# Replacing residues in an antibody Fv against a Legionella cupin domain protein

The target was a cupin domain protein from Legionella.

Target sequence: MKISLKHQTTEHSNAPSCKVSEHHLNDPMMDCAIAKISGRYPETRRVVNLQCNELVYVFQGEGKVVVNHMEHKLSAGDAVLIEAGEKYYWEGDMQLFISCRPAWSMEQHQLVD

Starting Fv, with the heavy chain (HC) and light chain (LC) each numbered sequentially: VH: QVQLQESGPGLVKPSETLSLTCTVSGFSVSDNNLHWVRQAPGKGLEWLGVIYNGVTAVYNTPFTSRLTISVDTSKNQFSLKLSSVTAADTAVYYCAREDSELLAHWGQGTLVTVSS VL: EIVLTQSPDFQSVTPKEKVTITCRASQSVFDDLHWYQQKPDQSPKLLIKHVSELESGIPSRFSGSGSGTDFTLTINSLEAEDAATYYCQQSLTIWYTFGQGTKLEIK

Predicted structure:
Amino acid sequence: MKISLKHQTTEHSNAPSCKVSEHHLNDPMMDCAIAKISGRYPETRRVVNLQCNELVYVFQGEGKVVVNHMEHKLSAGDAVLIEAGEKYYWEGDMQLFISCRPAWSMEQHQLVD
Amino acid sequence: QVQLQESGPGLVKPSETLSLTCTVSGFSVSDNNLHWVRQAPGKGLEWLGVIYNGVTAVYNTPFTSRLTISVDTSKNQFSLKLSSVTAADTAVYYCAREDSELLAHWGQGTLVTVSS
Amino acid sequence: EIVLTQSPDFQSVTPKEKVTITCRASQSVFDDLHWYQQKPDQSPKLLIKHVSELESGIPSRFSGSGSGTDFTLTINSLEAEDAATYYCQQSLTIWYTFGQGTKLEIK
């Protein structure tokens, strides 16, 4: 069993529009984070995960994800799986549970046009 | 001025490893997305793979078990290694620099022949 | 895999004619379709980006159109130097693919 309590998270601000609470489960095969989207993330361009699949559950708010130019409106209760190699961005006022498989790393996450 | 130049052996024996180097100038291998593309004699262009910012490589599906793309930041070079080659790997090999998803800058290409 | 199919494979053409080359994608690539020109014994050269945007230095006789799955490269008044092979390429995902090529020869 691996556990991370809410006060054990590490907080990051990837941008004013994306603040992340990272849970440190130290598992190479999956991870867990909470992202708060306020506006567009990334602010310009798009992002891609080169190696991991990103499972997302919207637990609060509403907005959209745009994957390979296709807009998908989202609200609380919705889930989306963004596969490795897909180019995307978030926009809205949402709180997201995010789990990546394998665990997310900076080297595989790229800003793209 | 952006320049790319392929180099390496022009002849490789079957079952051995094809190894090529692209030497670049006017930009850093660590700050760019860099691609390999090949063209068999009389055939079309075939995309092999890309390395993102000198760190993470992605390969075309048929090549995932045989192909390695890597960088040498000290020499400002990036490399292709293709293992277990056959005659089907005979081609002109190009390196290219991406500009916003576009292959805007190409090397002159180098012919590699796979023959015993 | 996104397959790009060009038509025709080969065309013999006369100077000053209008030439049209097509590219069909196996699925929508939106406007992430680009065209390259490759003259004999030369490297490919970016010609048109994002369907219709001419790369710097490309003559205005070249134009591109289309969207989604069906794309066209047009040369309005062919010149002898346009004898080359033309490739479409998609960048919708990180796995790039090229069309098989269309070779133009001057009569």

All structures were predicted, and effects on binding were computed from their interfaces rather than measured.

## Round 1: HC Y52M, HC E101W, LC D32L

Combining HC Y52M, HC E101W and LC D32L sharply reduced predicted binding. In the starting design, the first baseline, HC Y52 lay against target L50 and Q110, HC E101 formed salt bridges with target R46 and K87, and LC D32 hydrogen-bonded to target H69. The variant could not be placed reliably on the target. Tryptophan and leucine cannot reproduce those carboxylate interactions, although losing the tyrosine ring may also have mattered.

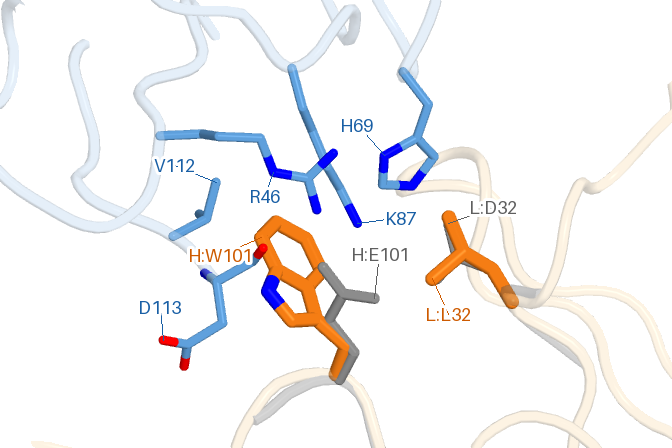
HC E101W and LC D32L laid onto the baseline pose near target R46, H69, K87, V112 and D113, with old side chains gray, new ones orange and target residues blue. Here and below, any dashes link polar atoms that lie close in one sampled model; some don't hold up in repeat predictions, and the text doesn't count them.

## Round 2: HC V58T, HC S100P, LC D32S

HC V58T, HC S100P and LC D32S together were expected to hurt badly. HC V58 had rested on target L50, while HC S100 and LC D32 had hydrogen-bonded to target D113 and H69, respectively. No dependable complex emerged to show new contacts. Each replacement was a plausible culprit: threonine brings a hydroxyl to a hydrophobic contact, proline removes hydrogen-bond donors and constrains the loop, and serine has less reach than aspartate.

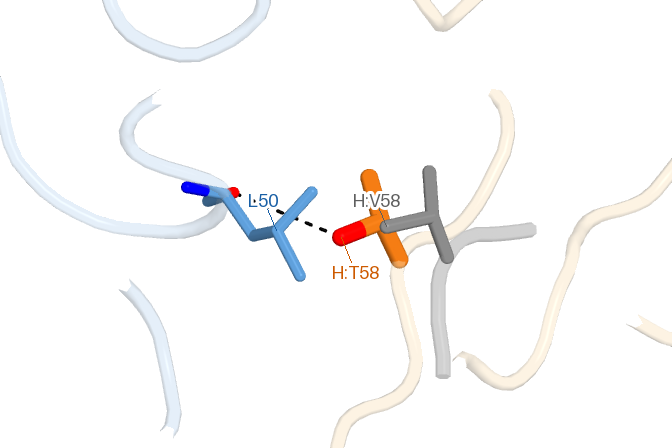
HC V58T beside target L50.

## Round 3: HC E101G, LC D32Q, LC W95S

With HC E101G, LC D32Q and LC W95S, predicted binding was greatly reduced, and the Fv's position became uncertain. Glycine removed the acid that had paired with target R46 and K87, glutamine offered target H69 a longer, neutral partner, and serine replaced the ring that had covered target G85. Their separate costs could not be resolved.

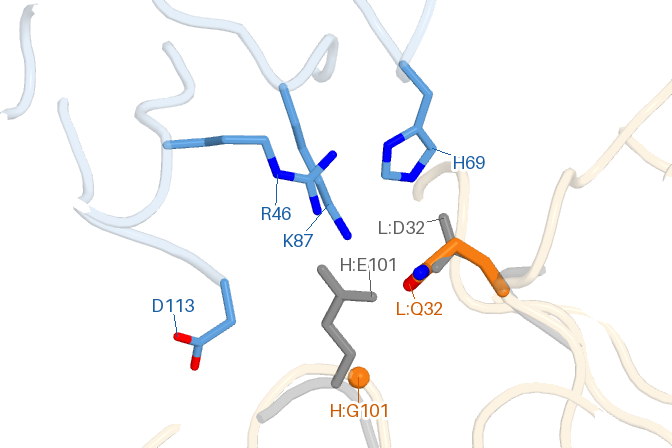
HC E101G and LC D32Q superimposed on the baseline pose, with target R46, H69, K87 and D113.

## Round 4: HC T56V, HC A104I

HC T56V with HC A104I left predicted binding essentially unchanged. HC T56 had touched target L50 and Q51 and hydrogen-bonded to the backbone of target E107. Valine, similar in shape but lacking the hydroxyl, kept that packing and leaned on target E107 instead, which suggested that the hydrogen bond was dispensable. HC position 104 made no lasting contact as either residue. Neither replacement was kept.

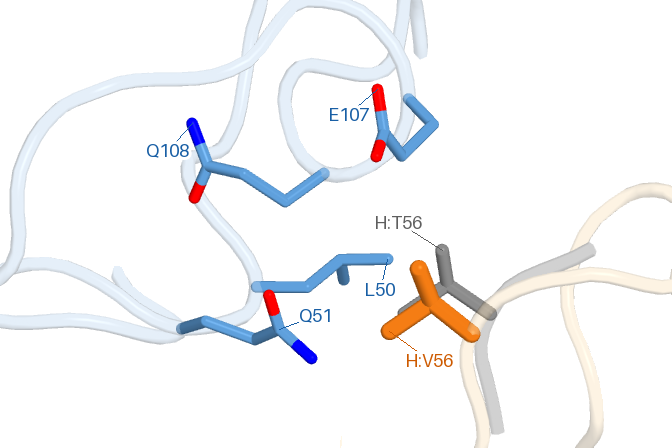
HC T56V among target L50, Q51, E107 and Q108.

## Round 5: HC L103I, LC F30Y, LC T93G

The replacements HC L103I, LC F30Y and LC T93G reduced predicted binding. LC F30 had spanned target H69 and M70, whereas tyrosine retained only M70. LC T93 had merely grazed the target, and glycine gained a backbone hydrogen bond to target K87. HC position 103 had no persistent contact before or after.

Elsewhere, HC T56 lost touch with target Q51, HC S100 exchanged its packing and hydrogen bond with target D113 for a backbone hydrogen bond, and HC D99 came close to that same aspartate. Lost packing and charge repulsion may have outweighed the gains.

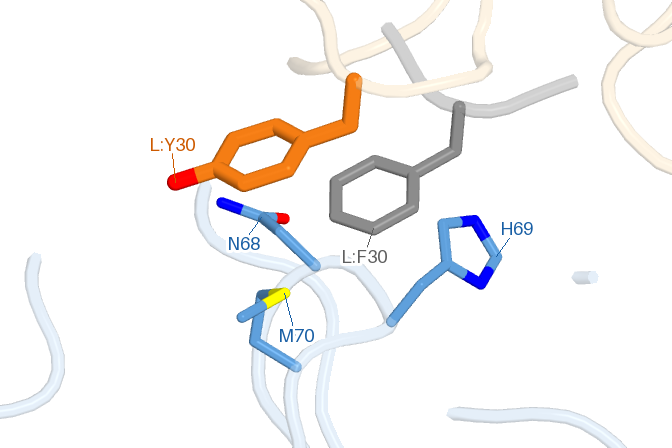
LC F30Y with target N68, H69 and M70.

## Round 6: HC Y52I, LC L92D

Pairing HC Y52I with LC L92D was expected to hurt severely, and it produced no trustworthy arrangement of the complex. Isoleucine probably could not match the flat surface that HC Y52 presented to target L50 and Q110. Aspartate put a charge where LC L92 had nestled against target N68, and burying a charge is costly without a good partner.

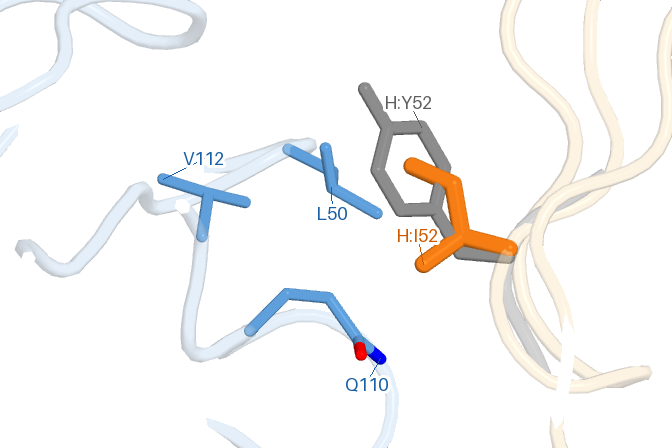
HC Y52I laid onto the baseline pose beside target L50, Q110 and V112.

## Round 7: HC V58F, LC I94Y

Predicted binding was heavily reduced by HC V58F plus LC I94Y. Both original side chains had met target L50, and LC I94 had also touched target G85. Aromatic rings may have overcrowded this shared patch, but the variant's placement was too uncertain to confirm a clash.

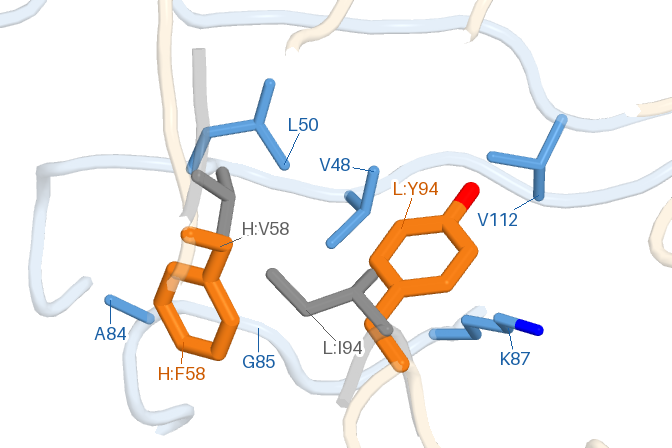
LC I94Y and HC V58F with target V48, L50, A84, G85, K87 and V112.

## Round 8: HC E101K, LC D32T, LC L92T

HC E101K, LC D32T and LC L92T brought a large reduction in predicted binding, with no credible docking arrangement. Lysine reversed the charge facing target R46 and K87, probably turning attraction into repulsion. The threonines may also have disturbed the hydrogen bond from LC D32 to target H69 and the fit of LC L92 against target N68.

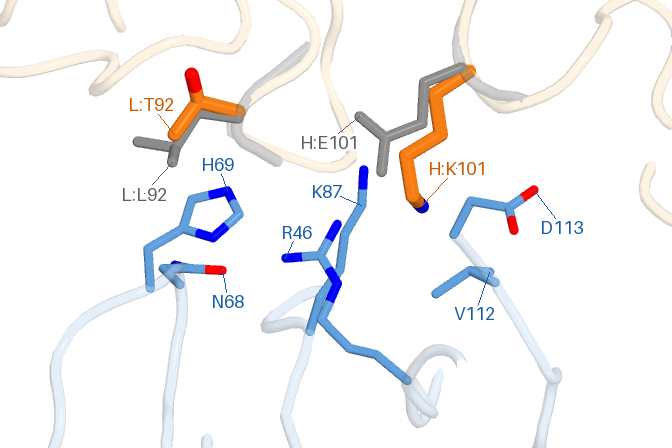
HC E101K and LC L92T overlaid on the baseline pose, with target R46, N68, H69, K87, V112 and D113.

## Round 9: HC N53V, LC F30Y

After HC N53V and LC F30Y, predicted binding was about the same. Valine gave up the hydrogen bond from HC N53 to target Q110 and only brushed that residue. LC Y30 kept target H69 and lost M70, the reverse of round 5. LC W95 also gained contact with target A84, while HC E101 stopped packing against target D113. The bond to target Q110 therefore seemed nonessential. The starting design remained the baseline.

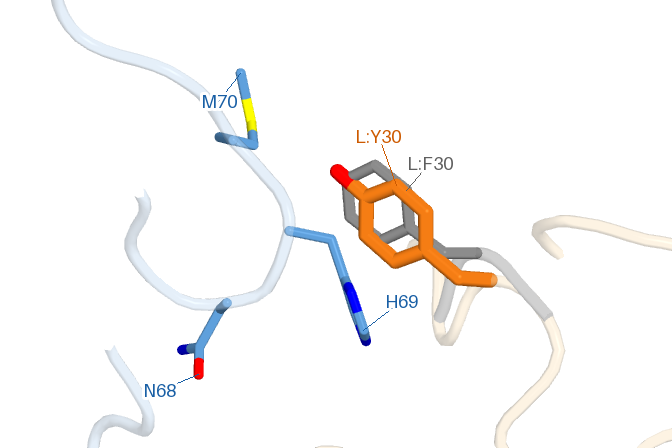
LC F30Y next to target N68, H69 and M70.

## Round 10: HC V55K, LC S91N, LC I94V

Combining HC V55K, LC S91N and LC I94V improved predicted binding, and all three entered the baseline. LC I94 had lain against target L50 and G85. The smaller valine met target V48 and G85 and formed a backbone-to-backbone hydrogen bond with the latter. LC N91 preserved the backbone hydrogen bond to target K87, while HC K55 scarcely reached target E107, where valine had packed.

HC T56 also gained contact with target Q108, and LC W95 with target A84. In return, HC S100 lost its packing against target D113, and HC E101 its salt bridge to target R46. Closer seating of the LC loop was a reasonable explanation, though no replacement was tested alone.

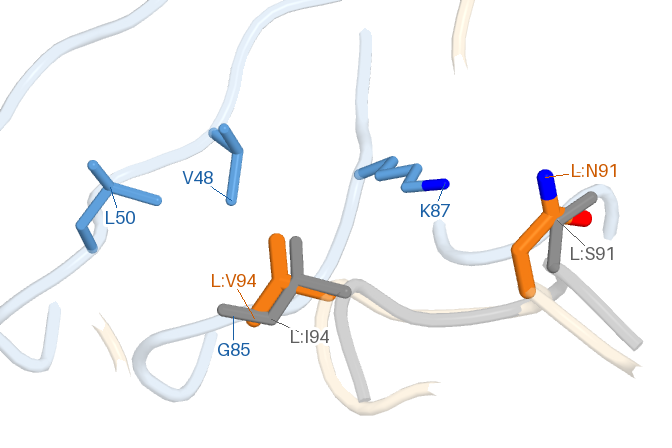
LC I94V and LC S91N with target V48, L50, G85 and K87.

## Round 11: HC T56V, LC W95Y

HC T56V together with LC W95Y was expected to help, and both were carried forward. Valine again traded the hydrogen bond to the target E107 backbone for packing, while retaining target L50, Q51 and Q108. LC Y95 only skimmed target A84 and G85, which tryptophan had covered.

These contacts did not readily explain the gain. HC T56V had belonged to a neutral pair in round 4, so the difference could have come from its partner replacement or from the altered baseline.

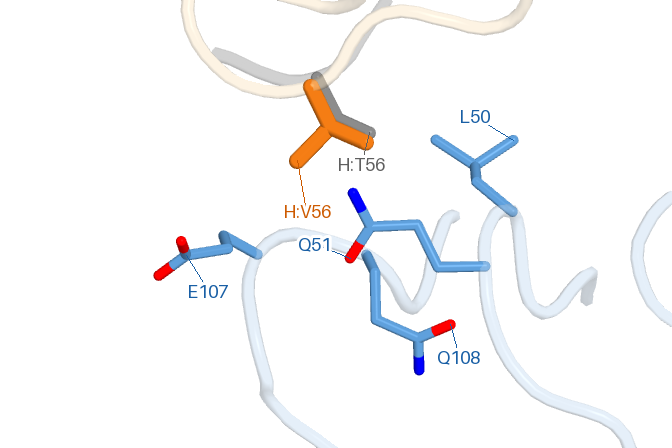
HC T56V surrounded by target L50, Q51, E107 and Q108.

## Round 12: LC L92W, LC T93Y

Introducing LC L92W and LC T93Y strongly reduced predicted binding. LC L92 had rested against target N68, and LC T93 had lightly touched target N68, G85 and K87. The variant yielded no reliable complex. Adjacent bulky rings might have distorted the loop, whose backbone bonded to the target on either side through LC N91 and V94.

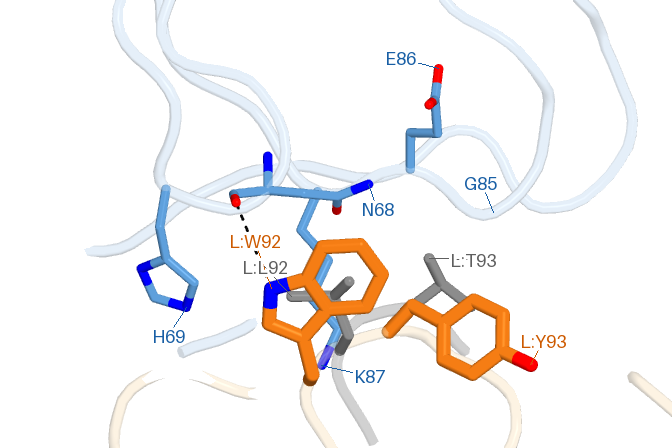
LC L92W and LC T93Y near target N68, H69, G85, E86 and K87.

## Round 13: LC D32S, LC Y95L

LC D32S and LC Y95L were jointly expected to hurt a great deal. Serine lost the hydrogen bond to target H69 and hardly touched it, while leucine gave up the faint contact of LC Y95 with target A84 and G85. The missing bond was the likelier cause, since every variant lacking LC D32 fared badly, but a role for the aromatic ring could not be excluded.

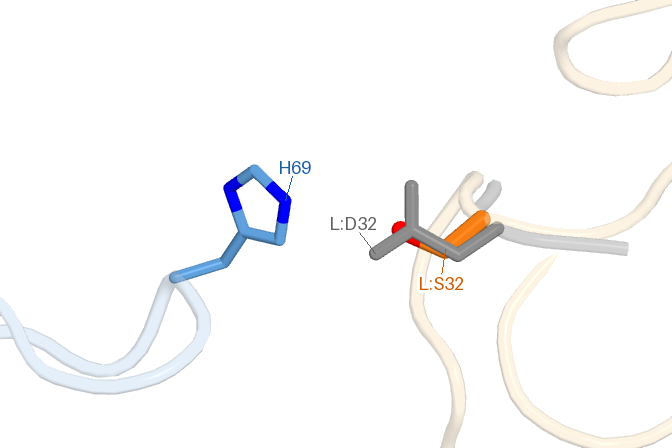
LC D32S beside target H69.

## Round 14: HC A104I, LC D31K, LC V51A

HC A104I, LC D31K and LC V51A made no appreciable difference to predicted binding and were not retained. None of these positions engaged the target consistently before or after, which probably explained why even a charge reversal was tolerated.

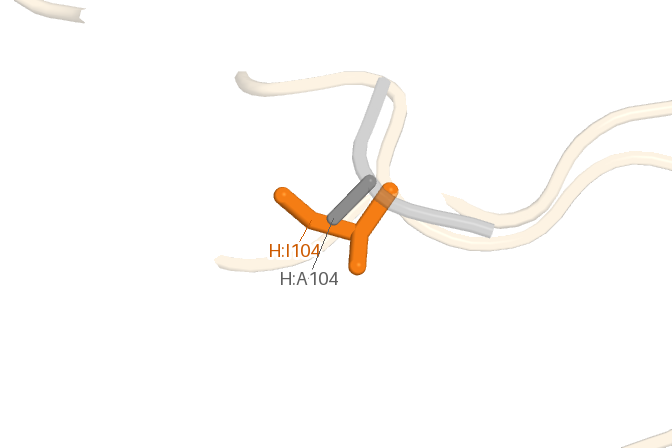
HC A104I, with no target residue near enough to be drawn.

## Round 15: HC V58T, HC E101R

Predicted binding was drastically reduced with HC V58T and HC E101R, and the Fv had no well-defined placement. In the baseline, HC E101 formed a salt bridge with target K87, touched target V112 and sat near the like-charged target D113. Arginine might have suited that aspartate, but would have faced the lysine with another positive charge. HC V58T, which added polarity beside target L50 as in round 2, could also have contributed.

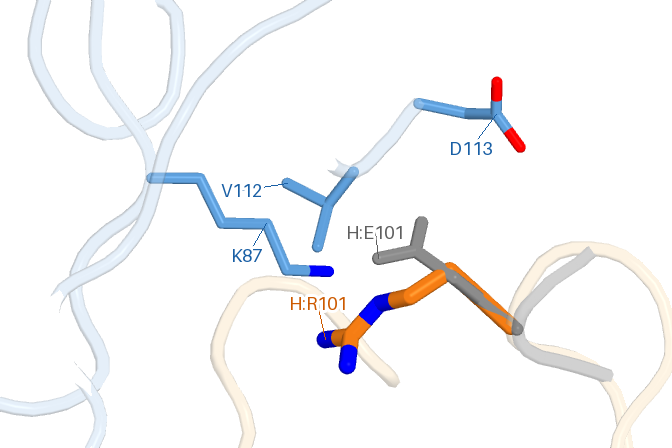
HC E101R laid onto the baseline pose with target K87, V112 and D113.

## The final design

The best design came from round 11 and carried HC V55K, HC T56V, LC S91N, LC I94V and LC W95Y. Its predicted binding was greatly improved over the start, and its interface was modelled with confidence.

Final sequence: VH: QVQLQESGPGLVKPSETLSLTCTVSGFSVSDNNLHWVRQAPGKGLEWLGVIYNGKVAVYNTPFTSRLTISVDTSKNQFSLKLSSVTAADTAVYYCAREDSELLAHWGQGTLVTVSS VL: EIVLTQSPDFQSVTPKEKVTITCRASQSVFDDLHWYQQKPDQSPKLLIKHVSELESGIPSRFSGSGSGTDFTLTINSLEAEDAATYYCQQNLTVYYTFGQGTKLEIK

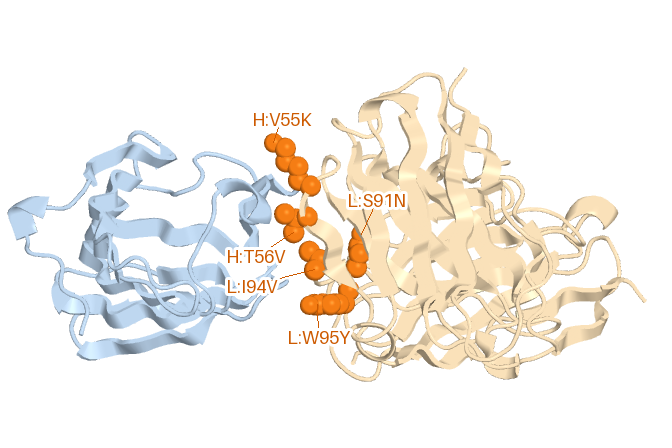
The whole final complex, with the target pale blue, the binder pale orange and side chains that differ from the start as orange spheres.

## What this target wants from a binder

Because replacements always came in groups, preferences at single positions remained inferences.

Around target L50, the predictions favored an aromatic ring at HC 52 and compact side chains at HC 56 and 58, with valine at both in the final design. They also favored a small branched residue at LC 94, where valine met target V48 and G85, and leucine at LC 92 against target N68. The backbones of LC N91 and V94 tied that loop to target K87 and G85.

The favored polar anchors were acids: HC E101 opposite target K87, and LC D32 bonded to target H69, with the ring of LC F30 alongside. HC N53 bonded to target Q110 but appeared replaceable, as did the noncontacting HC A104, LC D31 and LC V51.

The predictions argued against removing either anchoring acid, placing a positive charge at HC 101, stripping the ring from HC 52 or LC 95, making HC 58 or LC 92 polar, and crowding HC 58 or LC 92 to 94 with large aromatics.